The target was a bacterial chorismate mutase.

Target sequence: MKVIRGAITTENTREDIFKDTVILIEEIMRRNGLKKENLISIFFSATKDLTAAYPAEAVRKEMEFDDVPMMCFQEMEVNGSLPKCIRVAIFTNIDEKQEVKHVYLKEAKNLRPDLA

Starting nanobody (VHH) sequence, numbered sequentially: QVQLVESGGGSVQAGGSLRLSCAASGQTSSIEMMGWFRQAPGKEREGVAALRTTILITYYADSVKGRFTVSLDNAKNTVYLQMNSLKPEDTALYYCAAALRSSLEVLDPANYDYWGQGTQVTVSA

All structures and effects on binding described here came from computational prediction, not from laboratory measurement.

## Trial 1: R52P + I57V

Both mutations lay in the binder's CDR2. R52 formed a salt bridge with target E26 and a hydrogen bond to the backbone of target E62, while I57 rested against target K19 and V22. The pair was predicted to be deleterious, and the starting nanobody remained the working design. The variant could not be placed reliably on the target. Proline offers neither arginine's charge nor its hydrogen bond donors, and valine is shorter than isoleucine, so either change could have been responsible.

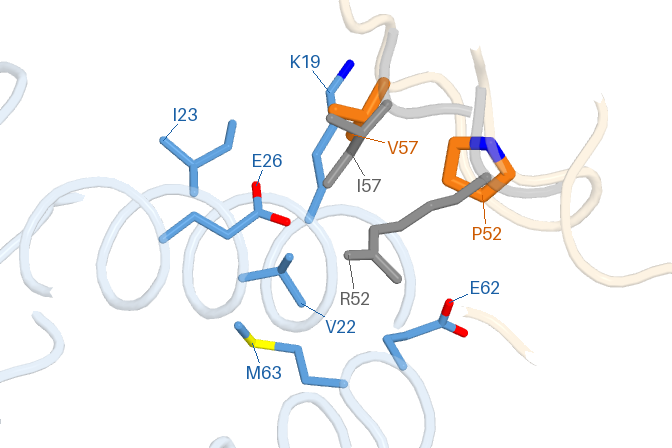
R52P + I57V overlaid on the earlier pose near target K19, V22, E26 and E62, with old side chains gray, new ones orange and target residues blue. Here and below, any dashes link polar atoms that lie close in one sampled model; a bond that most other predictions lack is treated as absent in the text.

## Trial 2: S102L + L104K

In CDR3, S102 lay against target E62 and L104 against target M29. The variant was expected to reduce affinity and was dropped. Its binding geometry was uncertain. Leucine may have crowded E62, or lysine may have put a charge where methionine favored a nonpolar neighbor.

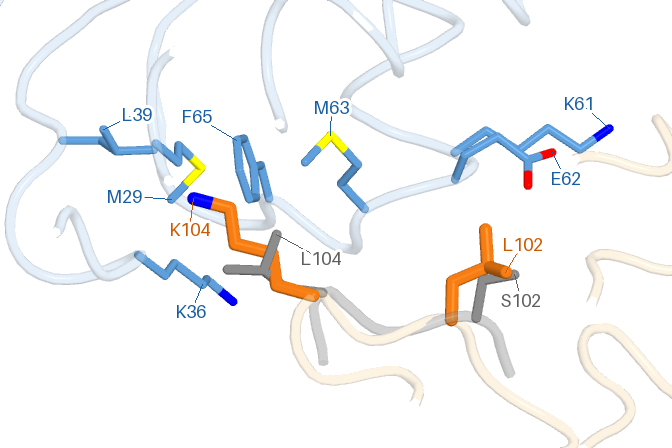
S102L + L104K overlaid on the earlier pose, near target M29, E62, M63 and F65.

## Trial 3: T54H + I57Q

T54 in CDR2 hydrogen-bonded to target E62, and I57 covered K19 and V22 on a target helix. This combination scored below the working design. No dependable pose emerged. Glutamine plausibly suited the hydrophobic contact less well, although histidine could also have disturbed the bond to E62.

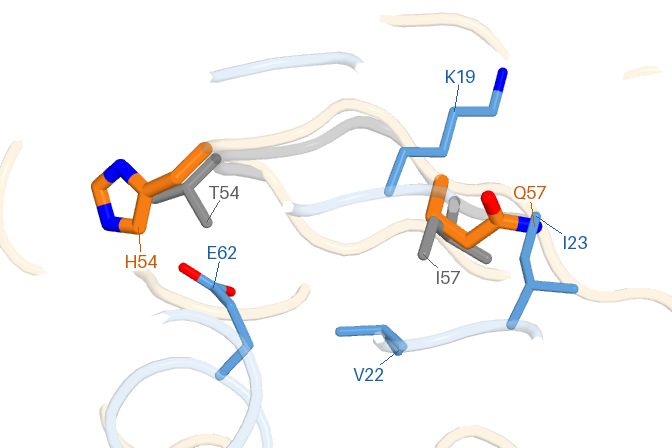
T54H + I57Q beside target K19, V22, I23 and E62.

## Trial 4: T54N + Y59S

These mutations replaced two CDR2 hydroxyl groups: that of T54, bonded to target E62, and that of Y59, bonded to target E26. Y59 also leaned against E26. Together they were predicted to diminish binding, and neither was kept. The model left the variant's position unresolved. Serine retains a hydroxyl but probably cannot match tyrosine's reach, though its effect could not be separated from that of T54N.

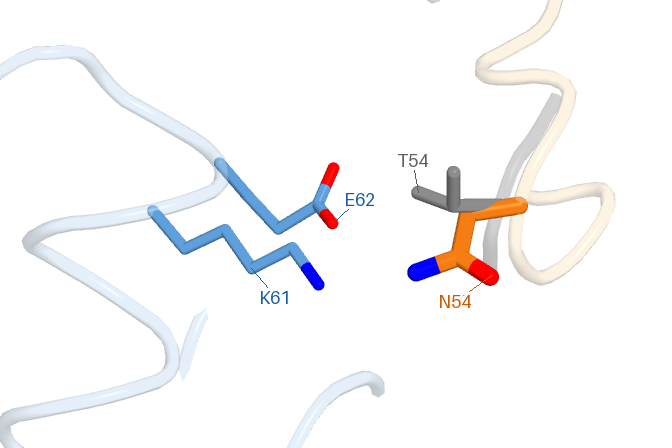
T54N overlaid on the earlier pose, near target K61 and E62.

## Trial 5: R52Y

Here binder R52, which linked target E26 to the backbone of target E62, was changed alone. The mutation was predicted to be deleterious, so arginine stayed. No convincing complex was obtained. Tyrosine is large and can donate a hydrogen bond, but it is neutral, which suggested that this acidic site favored arginine's charge and multiple donors.

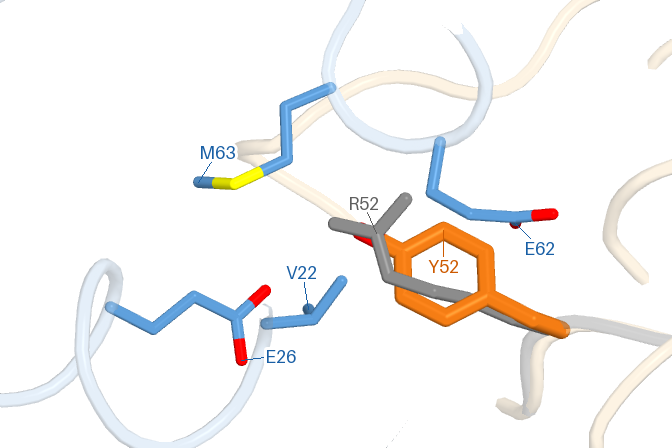
R52Y among target V22, E26, E62 and M63.

## Trial 6: S103D

S103 in CDR3 only grazed target E62 and E64. Aspartate at this position was expected to reduce affinity and was not retained. The pose was too uncertain to assign contacts, but repulsion from the two glutamates was a reasonable explanation. Even a marginal position can be sensitive to charge.

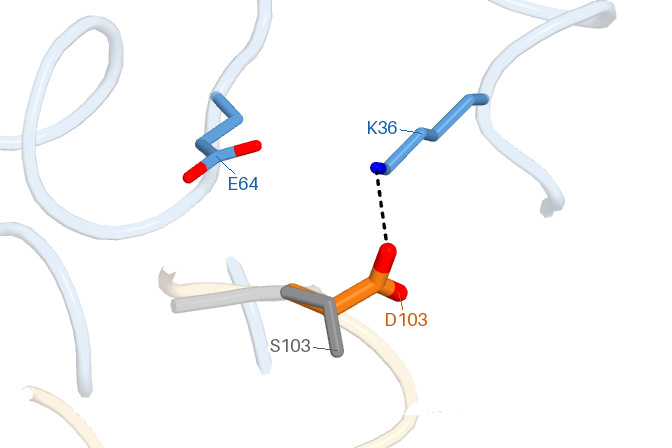
S103D with target K36 and E64.

## Trial 7: L104F

Binder L104 had target M29 as its partner. Phenylalanine was predicted to boost binding, and the variant became the working design. The ring kept the M29 contact and extended to target E26, M63 and F65. Elsewhere, binder R101 settled against target E64, and binder S102 gained a hydrogen bond to the backbone of target E62. The larger aromatic side chain probably covered a hydrophobic patch, shared between a helix and a loop, that leucine had only partly reached.

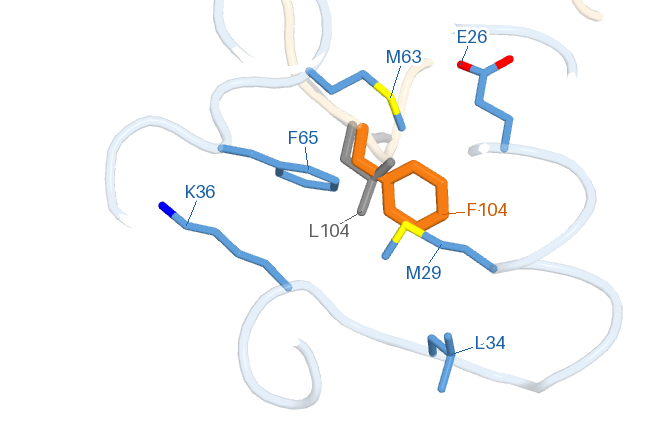
L104F with target E26, M29, M63 and F65.

## Trial 8: I55A + S103I

I55 in CDR2 nestled against target K19, V22 and E62, whereas S103 merely brushed target residues E62 to E64. The variant scored far below the working design and was discarded. It had no trustworthy pose. Alanine would remove most of a well-packed side chain, and isoleucine would add branched bulk beside the target backbone; either or both could have caused the drop.

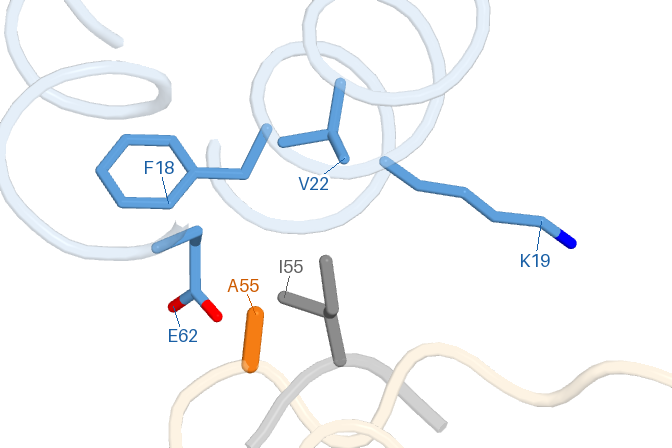
I55A beside target F18, K19, V22 and E62.

## Trial 9: L100R + S102G

In CDR3, L100 had no persistent contact with the target, while S102 lay against target E62 and hydrogen-bonded to its backbone. The pair was expected to enhance affinity, and both mutations entered the working design.

R100 likewise found no lasting partner, and G102 only skimmed target K61 to E64. However, binder S103 now formed a backbone-to-backbone hydrogen bond with target E62, and binder E32 sat close to that same glutamate, pairing like charges. Glycine may have let the loop approach more closely, and arginine may have complemented the acidic surface from a distance. Neither was tested alone.

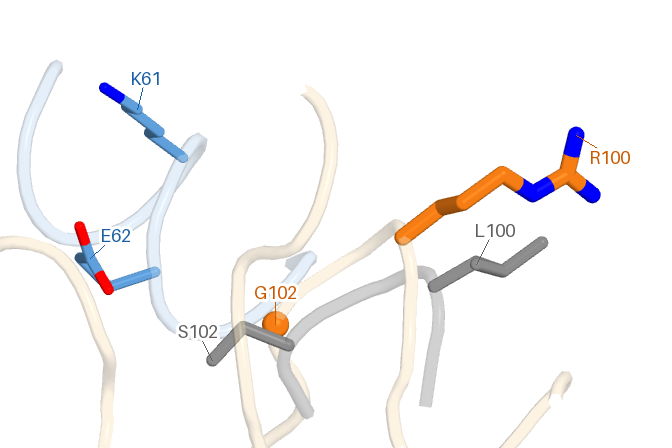
L100R + S102G, with target K61 and E62.

## Trial 10: E32R

E32 in CDR1 held a negative charge near target E62. Reversing that charge was predicted to be beneficial, and R32 was carried forward. The arginine formed a salt bridge with E62 and lay along target K61. Exchanging repulsion for attraction at E62 apparently outweighed the new proximity to a positive lysine.

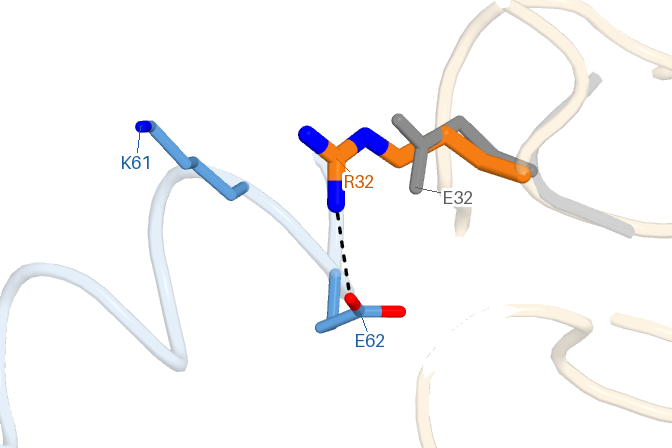
E32R next to target K61 and E62.

## Trial 11: R52H

Binder R52 now touched target V22 in addition to its salt bridge with E26 and its bond to the E62 backbone. Histidine was predicted to diminish binding sharply and was rejected. As with proline and tyrosine, the model found no reliable placement. Histidine is shorter and mostly uncharged at neutral pH, so all three results were consistent with a need for a long, positive side chain.

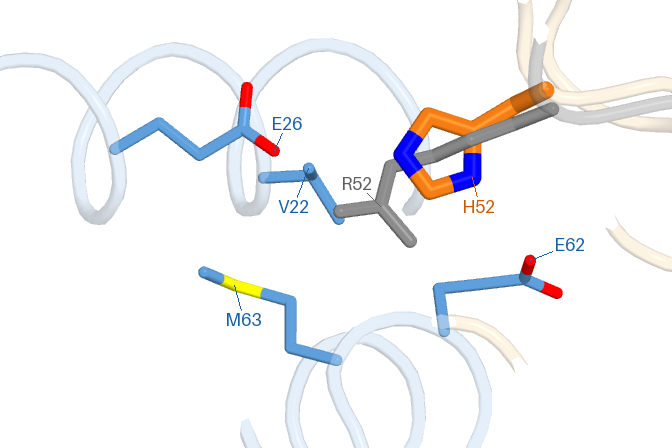
R52H among target V22, E26, E62 and M63.

## Trial 12: Y59N + F104N

Binder Y59 rested on target E26 and hydrogen-bonded to it. Binder F104 covered target M29, M63 and F65, and by this stage also shared a backbone hydrogen bond with M63. The double mutation scored below the working design, which kept both rings.

N59 scarcely reached E26. N104 preserved the backbone bond and the contacts with M63 and F65, but lost M29. Binder I57 gained a contact with target I23, while binder R32 parted from target K61. The smaller polar side chains probably covered too little surface, though their separate costs were unknown.

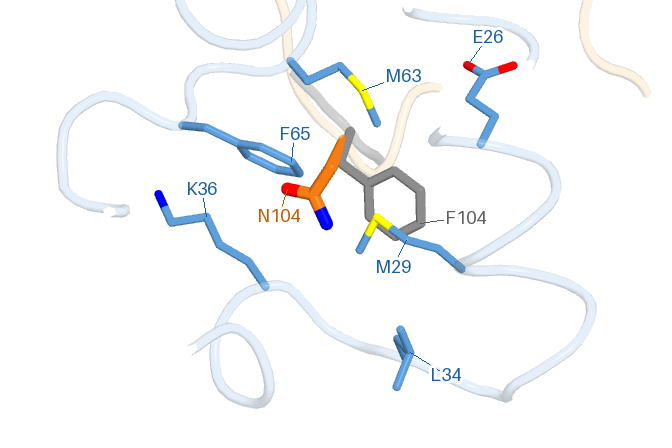
F104N with target M29, M63 and F65.

## Trial 13: G102N + S103R

Binder G102 lightly touched target K61 to E64, and S103 made its backbone hydrogen bond with target E62. These mutations were expected to reduce affinity greatly and were not adopted.

N102 lay against E62 and hydrogen-bonded to both its side chain and its backbone, while its own backbone bonded to target E64. Yet R103 lost the bond to E62 and only grazed E64. Binder R32 also left target K61, and binder R52 left target V22. The added bulk may have shifted the binder, illustrating that new hydrogen bonds at one position need not improve the whole interface.

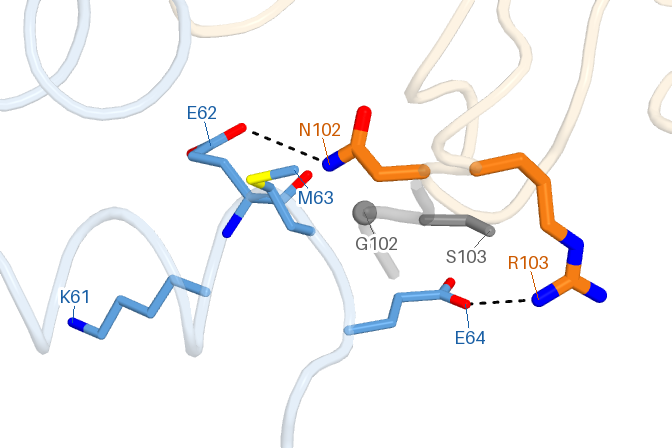
G102N + S103R along target K61, E62, M63 and E64.

## Trial 14: F104L

This mutation restored the original leucine in place of binder F104, which contacted target M29, M63 and F65. The reversion was predicted to be deleterious, so phenylalanine remained. Leucine reached only M29, and the backbone bond to M63 disappeared. Leucine had thus scored below phenylalanine in two backgrounds, supporting the idea that the ring's broader coverage mattered.

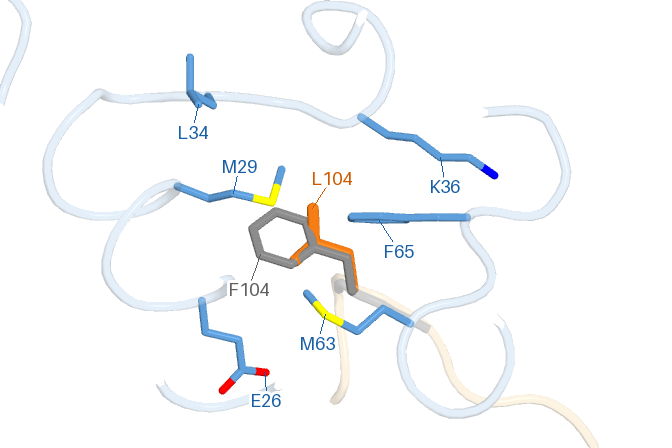
F104L with target M29, M63 and F65.

## Trial 15: G102V

Binder G102, in light contact with target K61 to E64, was replaced by valine. The variant scored far below the working design and was set aside. Valine made only a glancing contact with target E62, and the contacts of binder R32 with target K61 and binder R52 with target V22 were lost again. Since the same losses had accompanied N102, this position probably had little room for a side chain or depended on glycine's backbone flexibility.

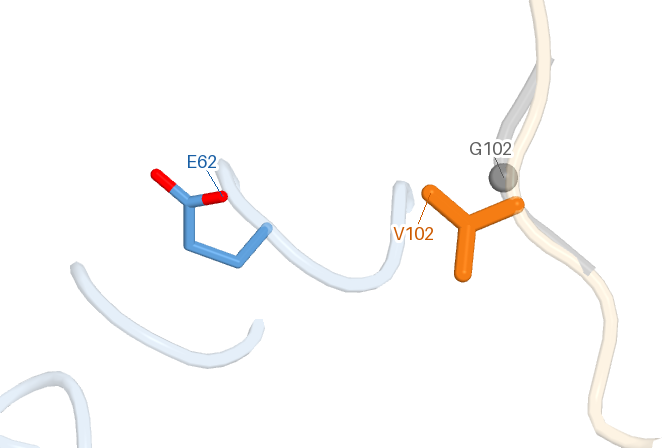
G102V near target E62, with the old binder overlaid on the new pose.

## Trial 16: T54D

Binder T54, originally hydrogen-bonded to target E62, now sat at the margin of target E15 and E62. Aspartate was predicted to diminish binding, and threonine was retained. D54 brought a negative charge close to E62, making repulsion the likely cause, much as inferred for binder E32.

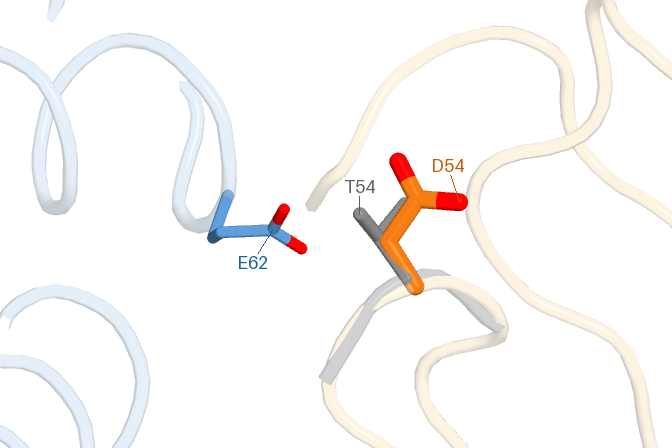
T54D beside target E62.

## The resulting design

The best design was the one from trial 10, carrying E32R + L100R + S102G + L104F. It scored far above the starting nanobody, and its interface was predicted with moderate confidence.

Final sequence: QVQLVESGGGSVQAGGSLRLSCAASGQTSSIRMMGWFRQAPGKEREGVAALRTTILITYYADSVKGRFTVSLDNAKNTVYLQMNSLKPEDTALYYCAAARRGSFEVLDPANYDYWGQGTQVTVSA

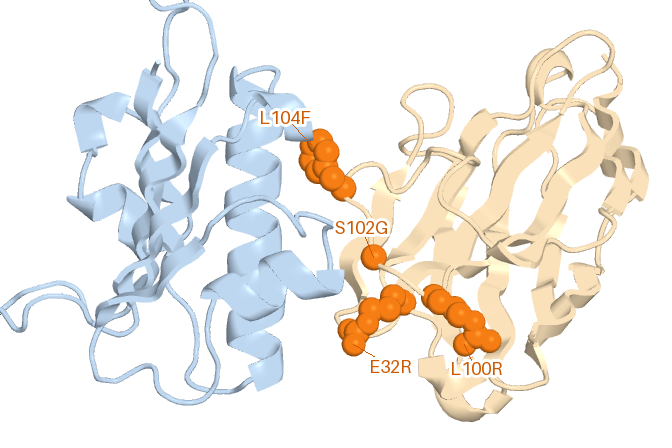
The final complex, with the target pale blue, the binder pale orange and the side chains that differ from the start as orange spheres.

## What this target wanted from a binder

The predictions favored positive side chains facing the target's acidic residues. Binder R52 paired with E26, R32 with E62, and R101 with D66, having begun at E64. Arginine outperformed every alternative tried at 52, while R101 was never varied and the contribution of R100 remained unclear.

They also favored covering two hydrophobic areas. Binder F104 spanned target M29, M63 and F65, where an aromatic ring did better than leucine. Binder I55 and I57 covered target K19 and V22, with Y59 bonding to E26 nearby, although these three were changed only in pairs of mutations. Between the contacts of CDR3, glycine at 102 and serine at 103 appeared to suit a close approach, with the backbones of binder 103 and 104 bonding to those of target E62 and M63.

The predictions argued against acidic residues at binder positions 32, 54 and 103, against replacing R52, against bulk at 102, and against shrinking the ring at 104.